User: A glutamate sits among the leucines on a helical face of the flagellar protein FliT from Alphaproteobacteria, and I have a nanobody design aimed at that face.

The target sequence is: MSKEFKLKLEELENLSIRISDNISLGNYNDILQLDLLRQNIIKSINPEHAINFKNDLTKIYEKNLNHVNAINENLSNLKKESRHSLECFAAYKKK

The starting nanobody is: EVQLVESGGGVVQPGGSLRLSCVASRINVSFLAMAWYRQTPGNQRDWLATITSTGRLDYADSVKGRFTVSRDNAKNTVYLQMNSLRPEDTALYYCRDHLLDYWGQGTLVTVSS

Predicted structure:
Amino acid sequence: MSKEFKLKLEELENLSIRISDNISLGNYNDILQLDLLRQNIIKSINPEHAINFKNDLTKIYEKNLNHVNAINENLSNLKKESRHSLECFAAYKKK
Amino acid sequence: EVQLVESGGGVVQPGGSLRLSCVASRINVSFLAMAWYRQTPGNQRDWLATITSTGRLDYADSVKGRFTVSRDNAKNTVYLQMNSLRPEDTALYYCRDHLLDYWGQGTLVTVSS
Repeated sequence: MSKEFKLKLEELENLSIRISDNISLGNYNDILQLDLLRQNIIKSINPEHAINFKNDLTKIYEKNLNHVNAINENLSNLKKESRHSLECFAAYKKK
Repeated sequence: EVQLVESGGGVVQPGGSLRLSCVASRINVSFLAMAWYRQTPGNQRDWLATITSTGRLDYADSVKGRFTVSRDNAKNTVYLQMNSLRPEDTALYYCRDHLLDYWGQGTLVTVSS
């Protein structure tokens, strides 16, 4: 059992909590940095080590999927707010 | 990309103390799992200590009780406080980010009478 692999699993759990907290606070720049870290850790996991921790990886996968969905919703809301503002501005200028 | 820069190395007598710094750039250090390593010529790098993103600490037996890792988020810096230094602590000291696998260039510590 690799010490480095156990550390990566621990840090993925820590990131999951941190991402959820920052989504609630709307800290856009921090969300992007945390998501980048999440993606890089997942890419770095050696599949041979993963076979011994299937249940842990399944839990991490489910939390990551939830985080991706929450991040996409946050970005979609920001796009809708920007579009609405531009539409209001355009309507005002046509007077 | 993320950069890590160590500093604070130097020459010190046995029994003395030094504090090493590792400054991170382009990422919040509190998101990282940071570790200190050291290397003597002809040998691989030896792990010394880790501070996790939550502040959990882990030390190698060879330095436990003498070395302390800490983090200052305002300065985006991780420290290694080294006390009761011995000649066998002479080495090139590196900080490392375990999550993205970035390394600094190292800082030299020499313990000699």

How do they meet?

Expert: All structures and outcomes here are computed predictions, and none is a measurement. That glutamate, target E11, hydrogen-bonds with binder S53 in CDR2, as does target N14. In CDR1, binder F31 lies against target R18, D30, Q33, L34 and L37. In CDR3, binder H98, L99 and L100 cover target L7, E11, L37, N40 and I41. Binder R56, D58 and R96 form salt bridges with target E10, K3 and E4, respectively. This design is the baseline until a variant outranks it.

User: What does T54->S do?

Expert: Predicted binding is essentially unchanged, and the baseline stays. Binder T54 rests against target N14, while serine, a methyl group smaller, only grazes E10 and N14. That packing seems to matter little.

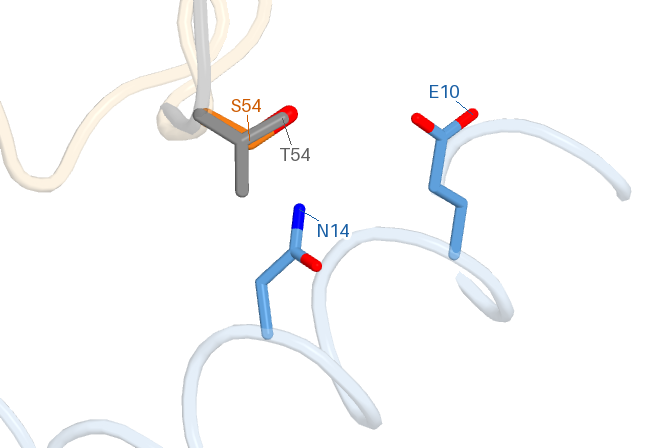
T54->S is shown near target E10 and N14, with the old side chain gray, the new one orange and target residues blue. Here and below, any dashes link polar atoms that lie close in one sampled model; the discussion ignores those that don't recur across predictions.

User: And N28->T/A33->T/T54->N?

Expert: This variant is predicted to bind worse. In the baseline, the backbone of binder N28 hydrogen-bonds to target Q33, A33 sits against L7 and E11, and T54 meets N14. The variant cannot be placed reliably, so its contacts are unknown. A branched threonine may crowd the alanine's space.

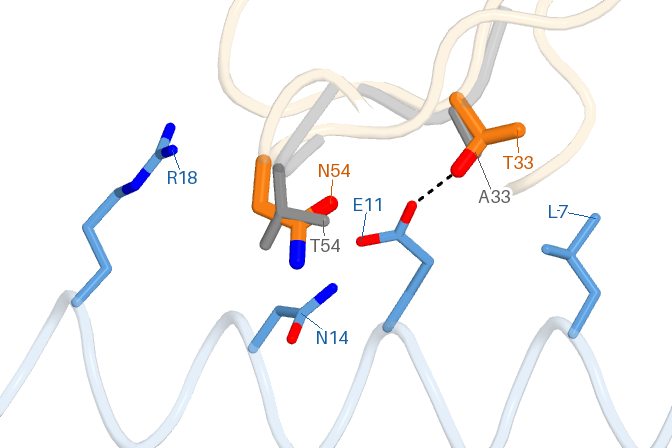
A33->T and T54->N appear with target L7, E11, N14 and R18.

User: How about R26->H/F31->H in CDR1?

Expert: Predicted binding is greatly reduced, with no dependable bound structure. Binder R26 only brushes target Q33, whereas F31 covers a patch including L34 and L37. Putting a smaller, polar ring on those leucines is the likelier cause, though neither edit is tested alone.

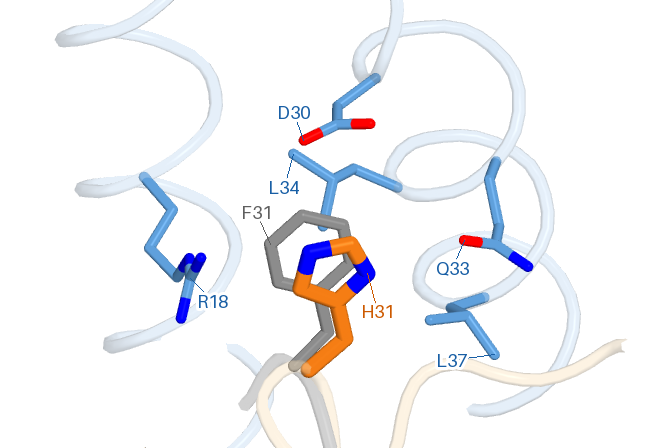
F31->H is drawn among target R18, D30, Q33, L34 and L37.

User: What happens with F31->L/S53->N?

Expert: The pair is predicted to be very harmful, and the new contacts are uncertain. Leucine lacks the broad ring that binder F31 lays on the target, and asparagine may be too long to reproduce the hydrogen bonds from S53 to target E11 and N14.

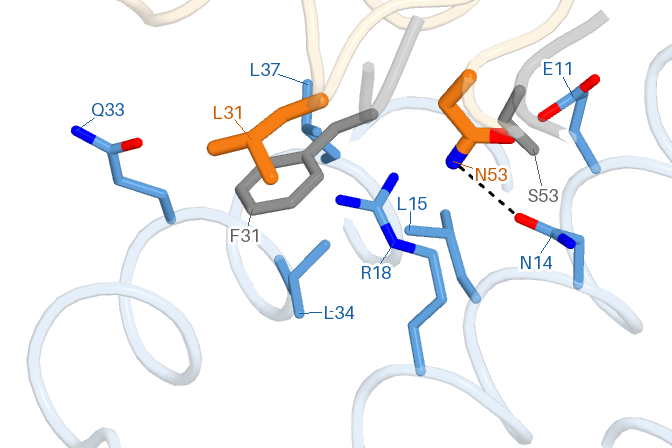
F31->L and S53->N are shown with target E11, N14, R18, L34 and L37.

User: And A33->S/R56->S/L99->V?

Expert: It is far inferior by the score, with no trustworthy placement. Serine cannot keep the salt bridge from binder R56 to target E10, valine shortens the side chain lying on target E11 and I41, and binder position 33 turns polar beside target L7. Any of these could contribute.

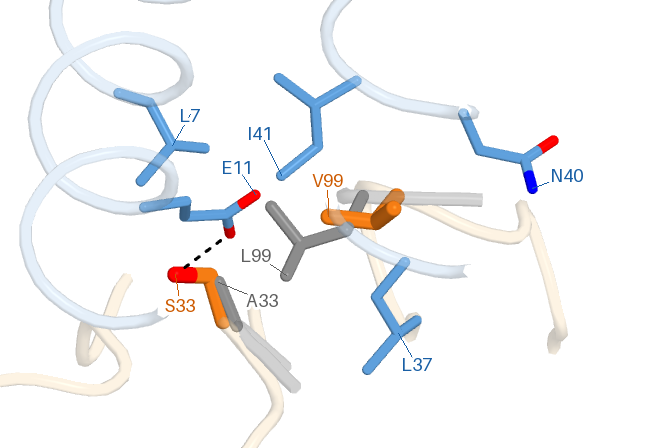
L99->V and A33->S appear beside target L7, E11 and I41.

User: What about N28->D/L99->I?

Expert: These edits are expected to reduce affinity sharply. Binder N28 reaches target Q33 through its backbone, and L99 lies on E11 and I41. With no reliable complex to inspect, I can only suggest that added negative charge or branching nearer the backbone fits poorly.

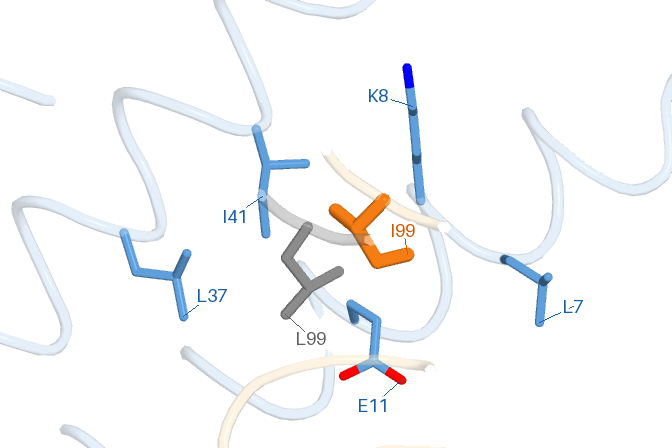
L99->I is drawn with target L7, E11, L37 and I41.

User: How does F31->W/T54->S/L99->P fare?

Expert: It is predicted to bind better and becomes the baseline. Binder W31 covers the same target residues as phenylalanine with a larger ring, and S54 only skims E10 and N14. P99 keeps the packing on target E11 and I41 and adds a backbone hydrogen bond to S44.

Elsewhere, binder A33 gains a backbone hydrogen bond to target E11, H98 reaches E4, and L100 reaches I41. A broader aromatic and a stiffer CDR3 may both help, but their effects cannot be separated.

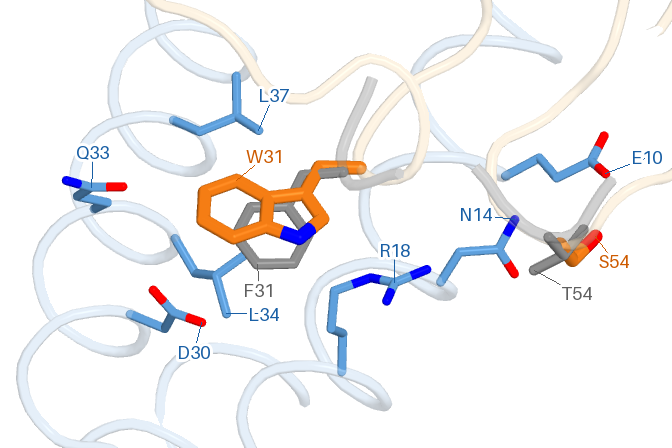
F31->W and T54->S are shown with target E10, N14, R18, Q33 and L34.

User: What does S30->F/L32->I do to that baseline?

Expert: Predicted binding is improved, and both edits carry forward. Binder F30 keeps serine's backbone hydrogen bond to target R18, and I32 rests on L37 as leucine does. Binder W31 and L100 lose contact with target L37, and H98 with E4, so the contacts do not explain the gain.

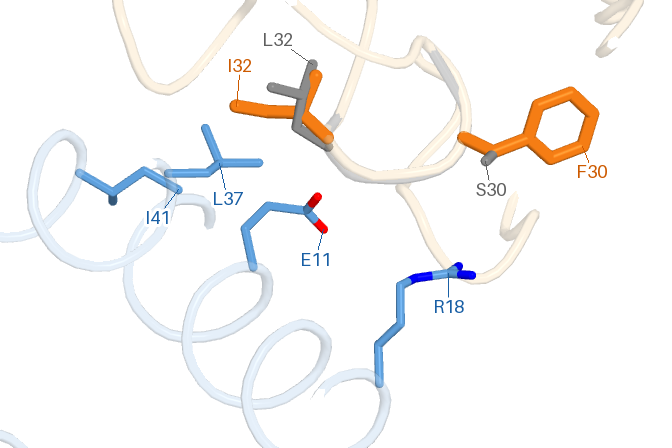
L32->I and S30->F appear with target E11, R18, L37 and I41.

User: And S53->G/R56->Q/L100->I?

Expert: This variant is predicted to bind far worse, and its position on the target is unresolved. Glycine removes the hydroxyl facing target E11 and N14, glutamine removes the charge paired with E10, and isoleucine reshapes the side chain on N40 and I41. The polar losses are a plausible cause.

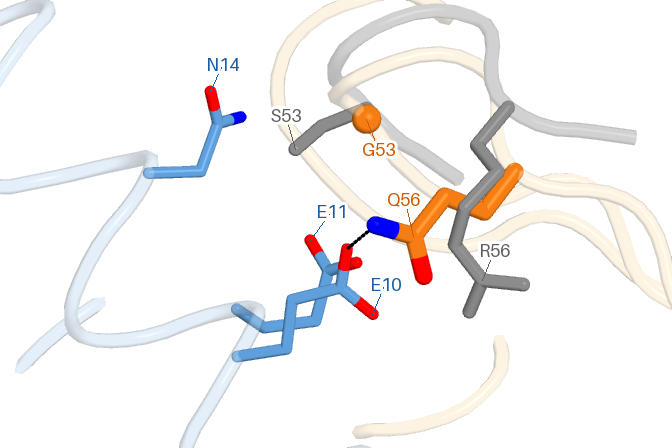
S53->G and R56->Q are drawn beside target E10, E11 and N14.

User: What about A33->E/L100->H?

Expert: Expected affinity is much reduced, and no reliable complex emerges. Glutamate at binder position 33 would bring a negative charge against target E11, while histidine would replace leucine's hydrophobic contact with N40 and I41. Either could be costly.

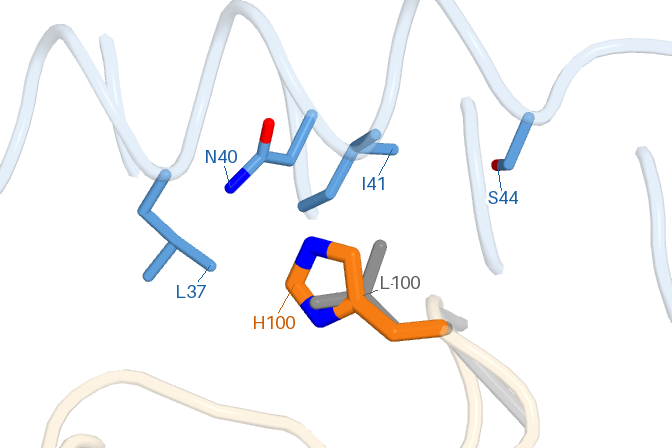
L100->H, laid onto the earlier design's pose, is shown with target L37, N40, I41 and S44.

User: What does T52->F do in CDR2?

Expert: It is predicted to be harmless but no real gain, so the baseline keeps T52. Threonine hardly reaches target L7, E10 and E11, whereas phenylalanine packs against them. Binder I27 also picks up target L37, and P99 picks up L7. More contact does not guarantee a better prediction.

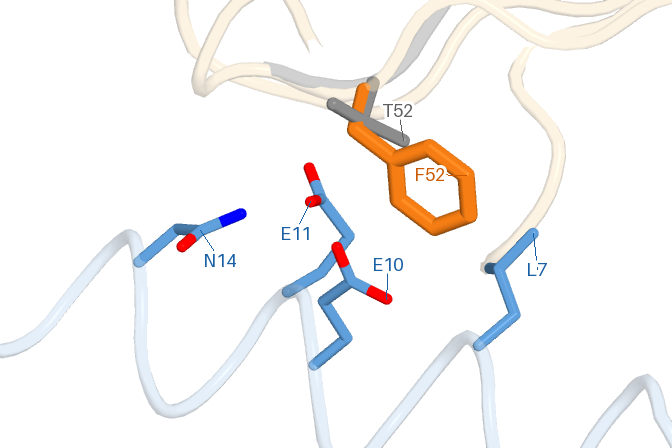
T52->F appears with target L7, E10, E11 and N14.

User: And W31->F/A33->S?

Expert: The pair is inferior by the score. Binder F31 keeps tryptophan's partners and adds target L37, while S33 keeps alanine's contacts and adds a hydrogen bond to E11. Binder I27 gains target L37, but I32 loses it and P99 loses E11. The smaller ring or the shifted packing may outweigh the new bond.

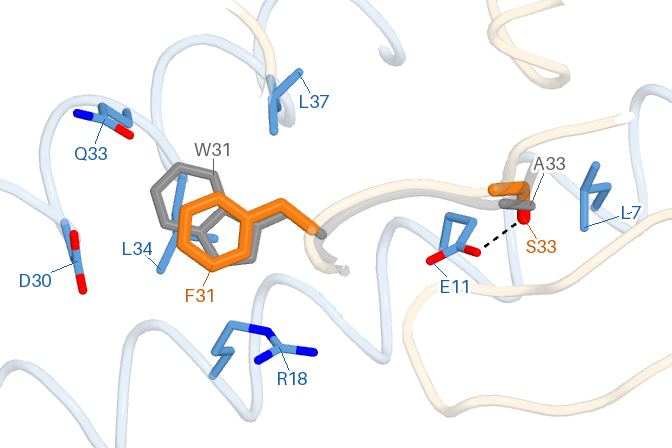
W31->F and A33->S are shown with target L7, E11, R18, L34 and L37.

User: How does H98->P fare?

Expert: This edit is expected to enhance affinity, and it joins the baseline. Proline lies against target L7 just as histidine does, and binder A33 loses its backbone hydrogen bond to E11, so the contacts offer no clear reason. Adjacent prolines at 98 and 99 may hold CDR3 in a suitable shape.

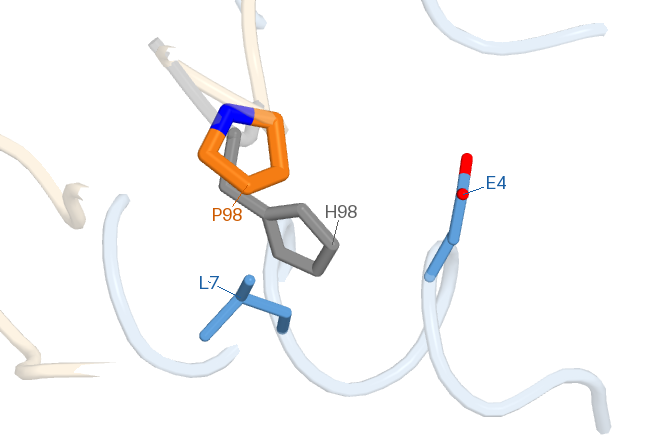
H98->P is drawn beside target E4 and L7.

User: What about S53->K/R56->L/L100->M?

Expert: Predicted binding is strongly reduced, with no credible placement. Lysine probably cannot fit where binder S53 bonds to target E11 and N14, and leucine cannot form a salt bridge with E10. Methionine also puts a more flexible chain by target L37, N40 and I41.

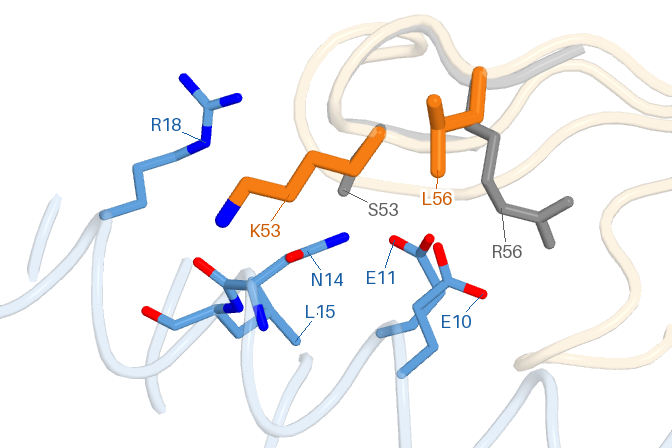
S53->K and R56->L, laid onto the earlier design's pose, appear with target E10, E11 and N14.

User: And R56->Y/L100->Y?

Expert: Together they are predicted to be very harmful, leaving the new contacts unknown. Binder position 56 loses its charge opposite target E10, and a ring at 100 may be too bulky for leucine's place on target L37, N40 and I41.

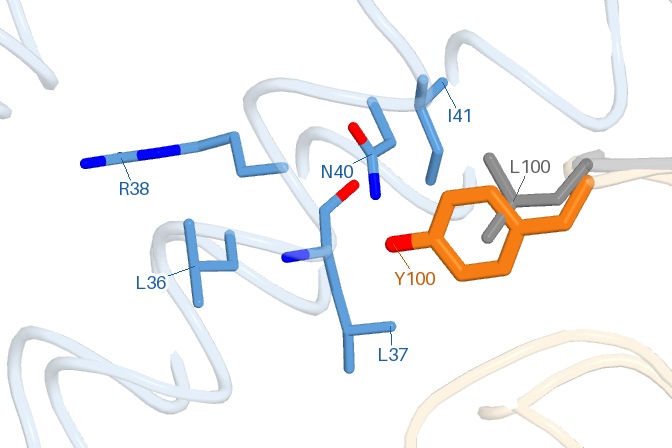
L100->Y is shown with target L36, L37, R38, N40 and I41.

User: What happens with A33->Y/T52->R/R56->H?

Expert: The variant is far inferior by the score and has no dependable bound arrangement. Tyrosine probably overfills the space where binder A33 meets target L7 and E11. Arginine at 52, though near target E10 and E11, does not rescue the combination, and mostly neutral histidine is a doubtful substitute in the E10 salt bridge.

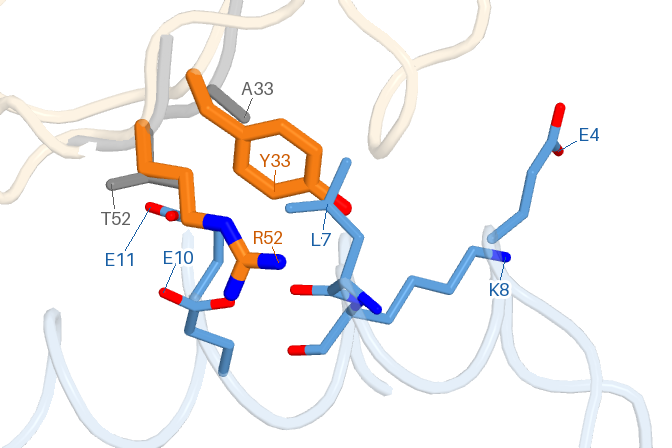
A33->Y and T52->R, laid onto the earlier design's pose, are drawn with target L7, E10 and E11.

User: How about I32->W/R56->E/L100->R?

Expert: It is predicted to bind much worse and cannot be positioned with confidence. Binder I32 and L100 both rest on target L37 and I41, where these edits would add bulk and charge. Glutamate at binder position 56 would also be likely to repel target E10.

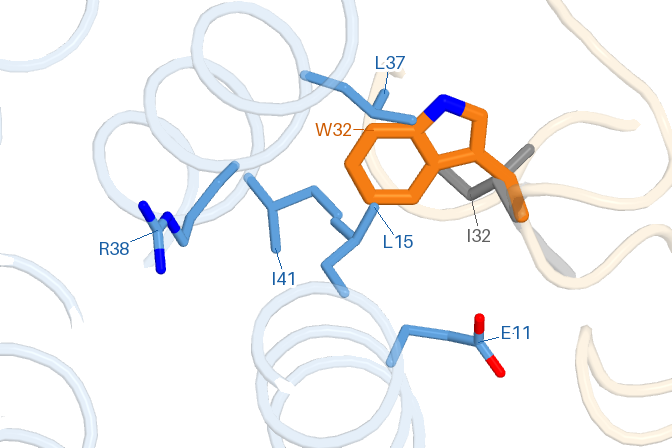
I32->W, laid onto the earlier design's pose, appears with target E11, L15, L37 and I41.

User: And S53->R?

Expert: This edit alone is expected to reduce affinity greatly. Binder S53 hydrogen-bonds to target E11 and N14, while the arginine variant yields no reliable complex. A positive charge near glutamate looks attractive, but size and hydrogen-bond geometry seem to matter more here.

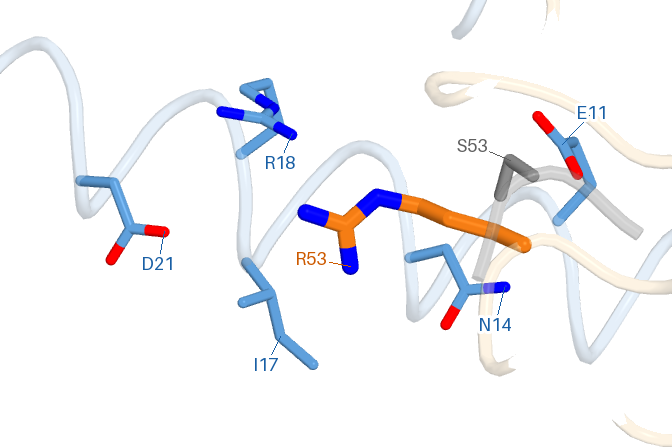
S53->R is shown with target E11, N14, I17, R18 and D21.

User: Which design is best overall, and what does this target want?

Expert: The best carries S30->F/F31->W/L32->I/T54->S/H98->P/L99->P. It is predicted to bind far better than the start, with moderate confidence in the modelled interface.

Its sequence is: EVQLVESGGGVVQPGGSLRLSCVASRINVFWIAMAWYRQTPGNQRDWLATITSSGRLDYADSVKGRFTVSRDNAKNTVYLQMNSLRPEDTALYYCRDPPLDYWGQGTLVTVSS

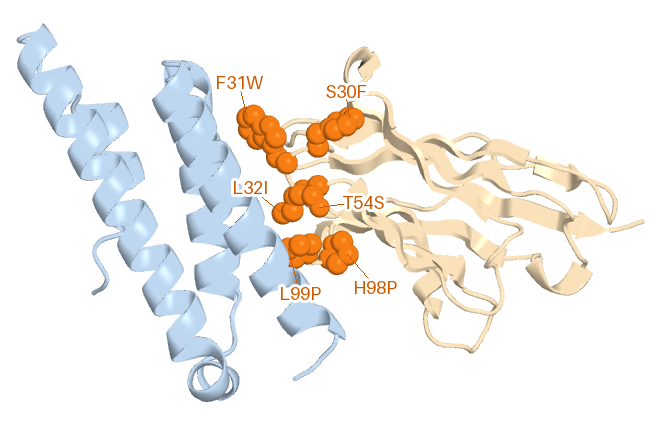
The whole final complex shows the target in pale blue and the binder in pale orange, with side chains that differ from the start as orange spheres.

The predictions favor a large aromatic at binder position 31, against target R18, D30, Q33 and L34, and aliphatic I32 and L100 over target L37 and I41. Near target E11 they favor small binder residues: alanine at 33 and a hydrogen-bonding serine at 53. Binder R56 and R96 pair with target E10 and E4, while framework W47 rests on K3. In CDR3, prolines at 98 and 99 suit the surface formed by target L7, I41 and S44, though only P98 has a predicted benefit shown in isolation. Binder positions 52 and 54 tolerate phenylalanine and serine, respectively.

The clearest thing to avoid is arginine at binder position 53. With less certainty, because those edits come in combinations, the predictions also disfavor shrinking 31, enlarging 33, removing the positive charge at 56, and replacing leucine at 100.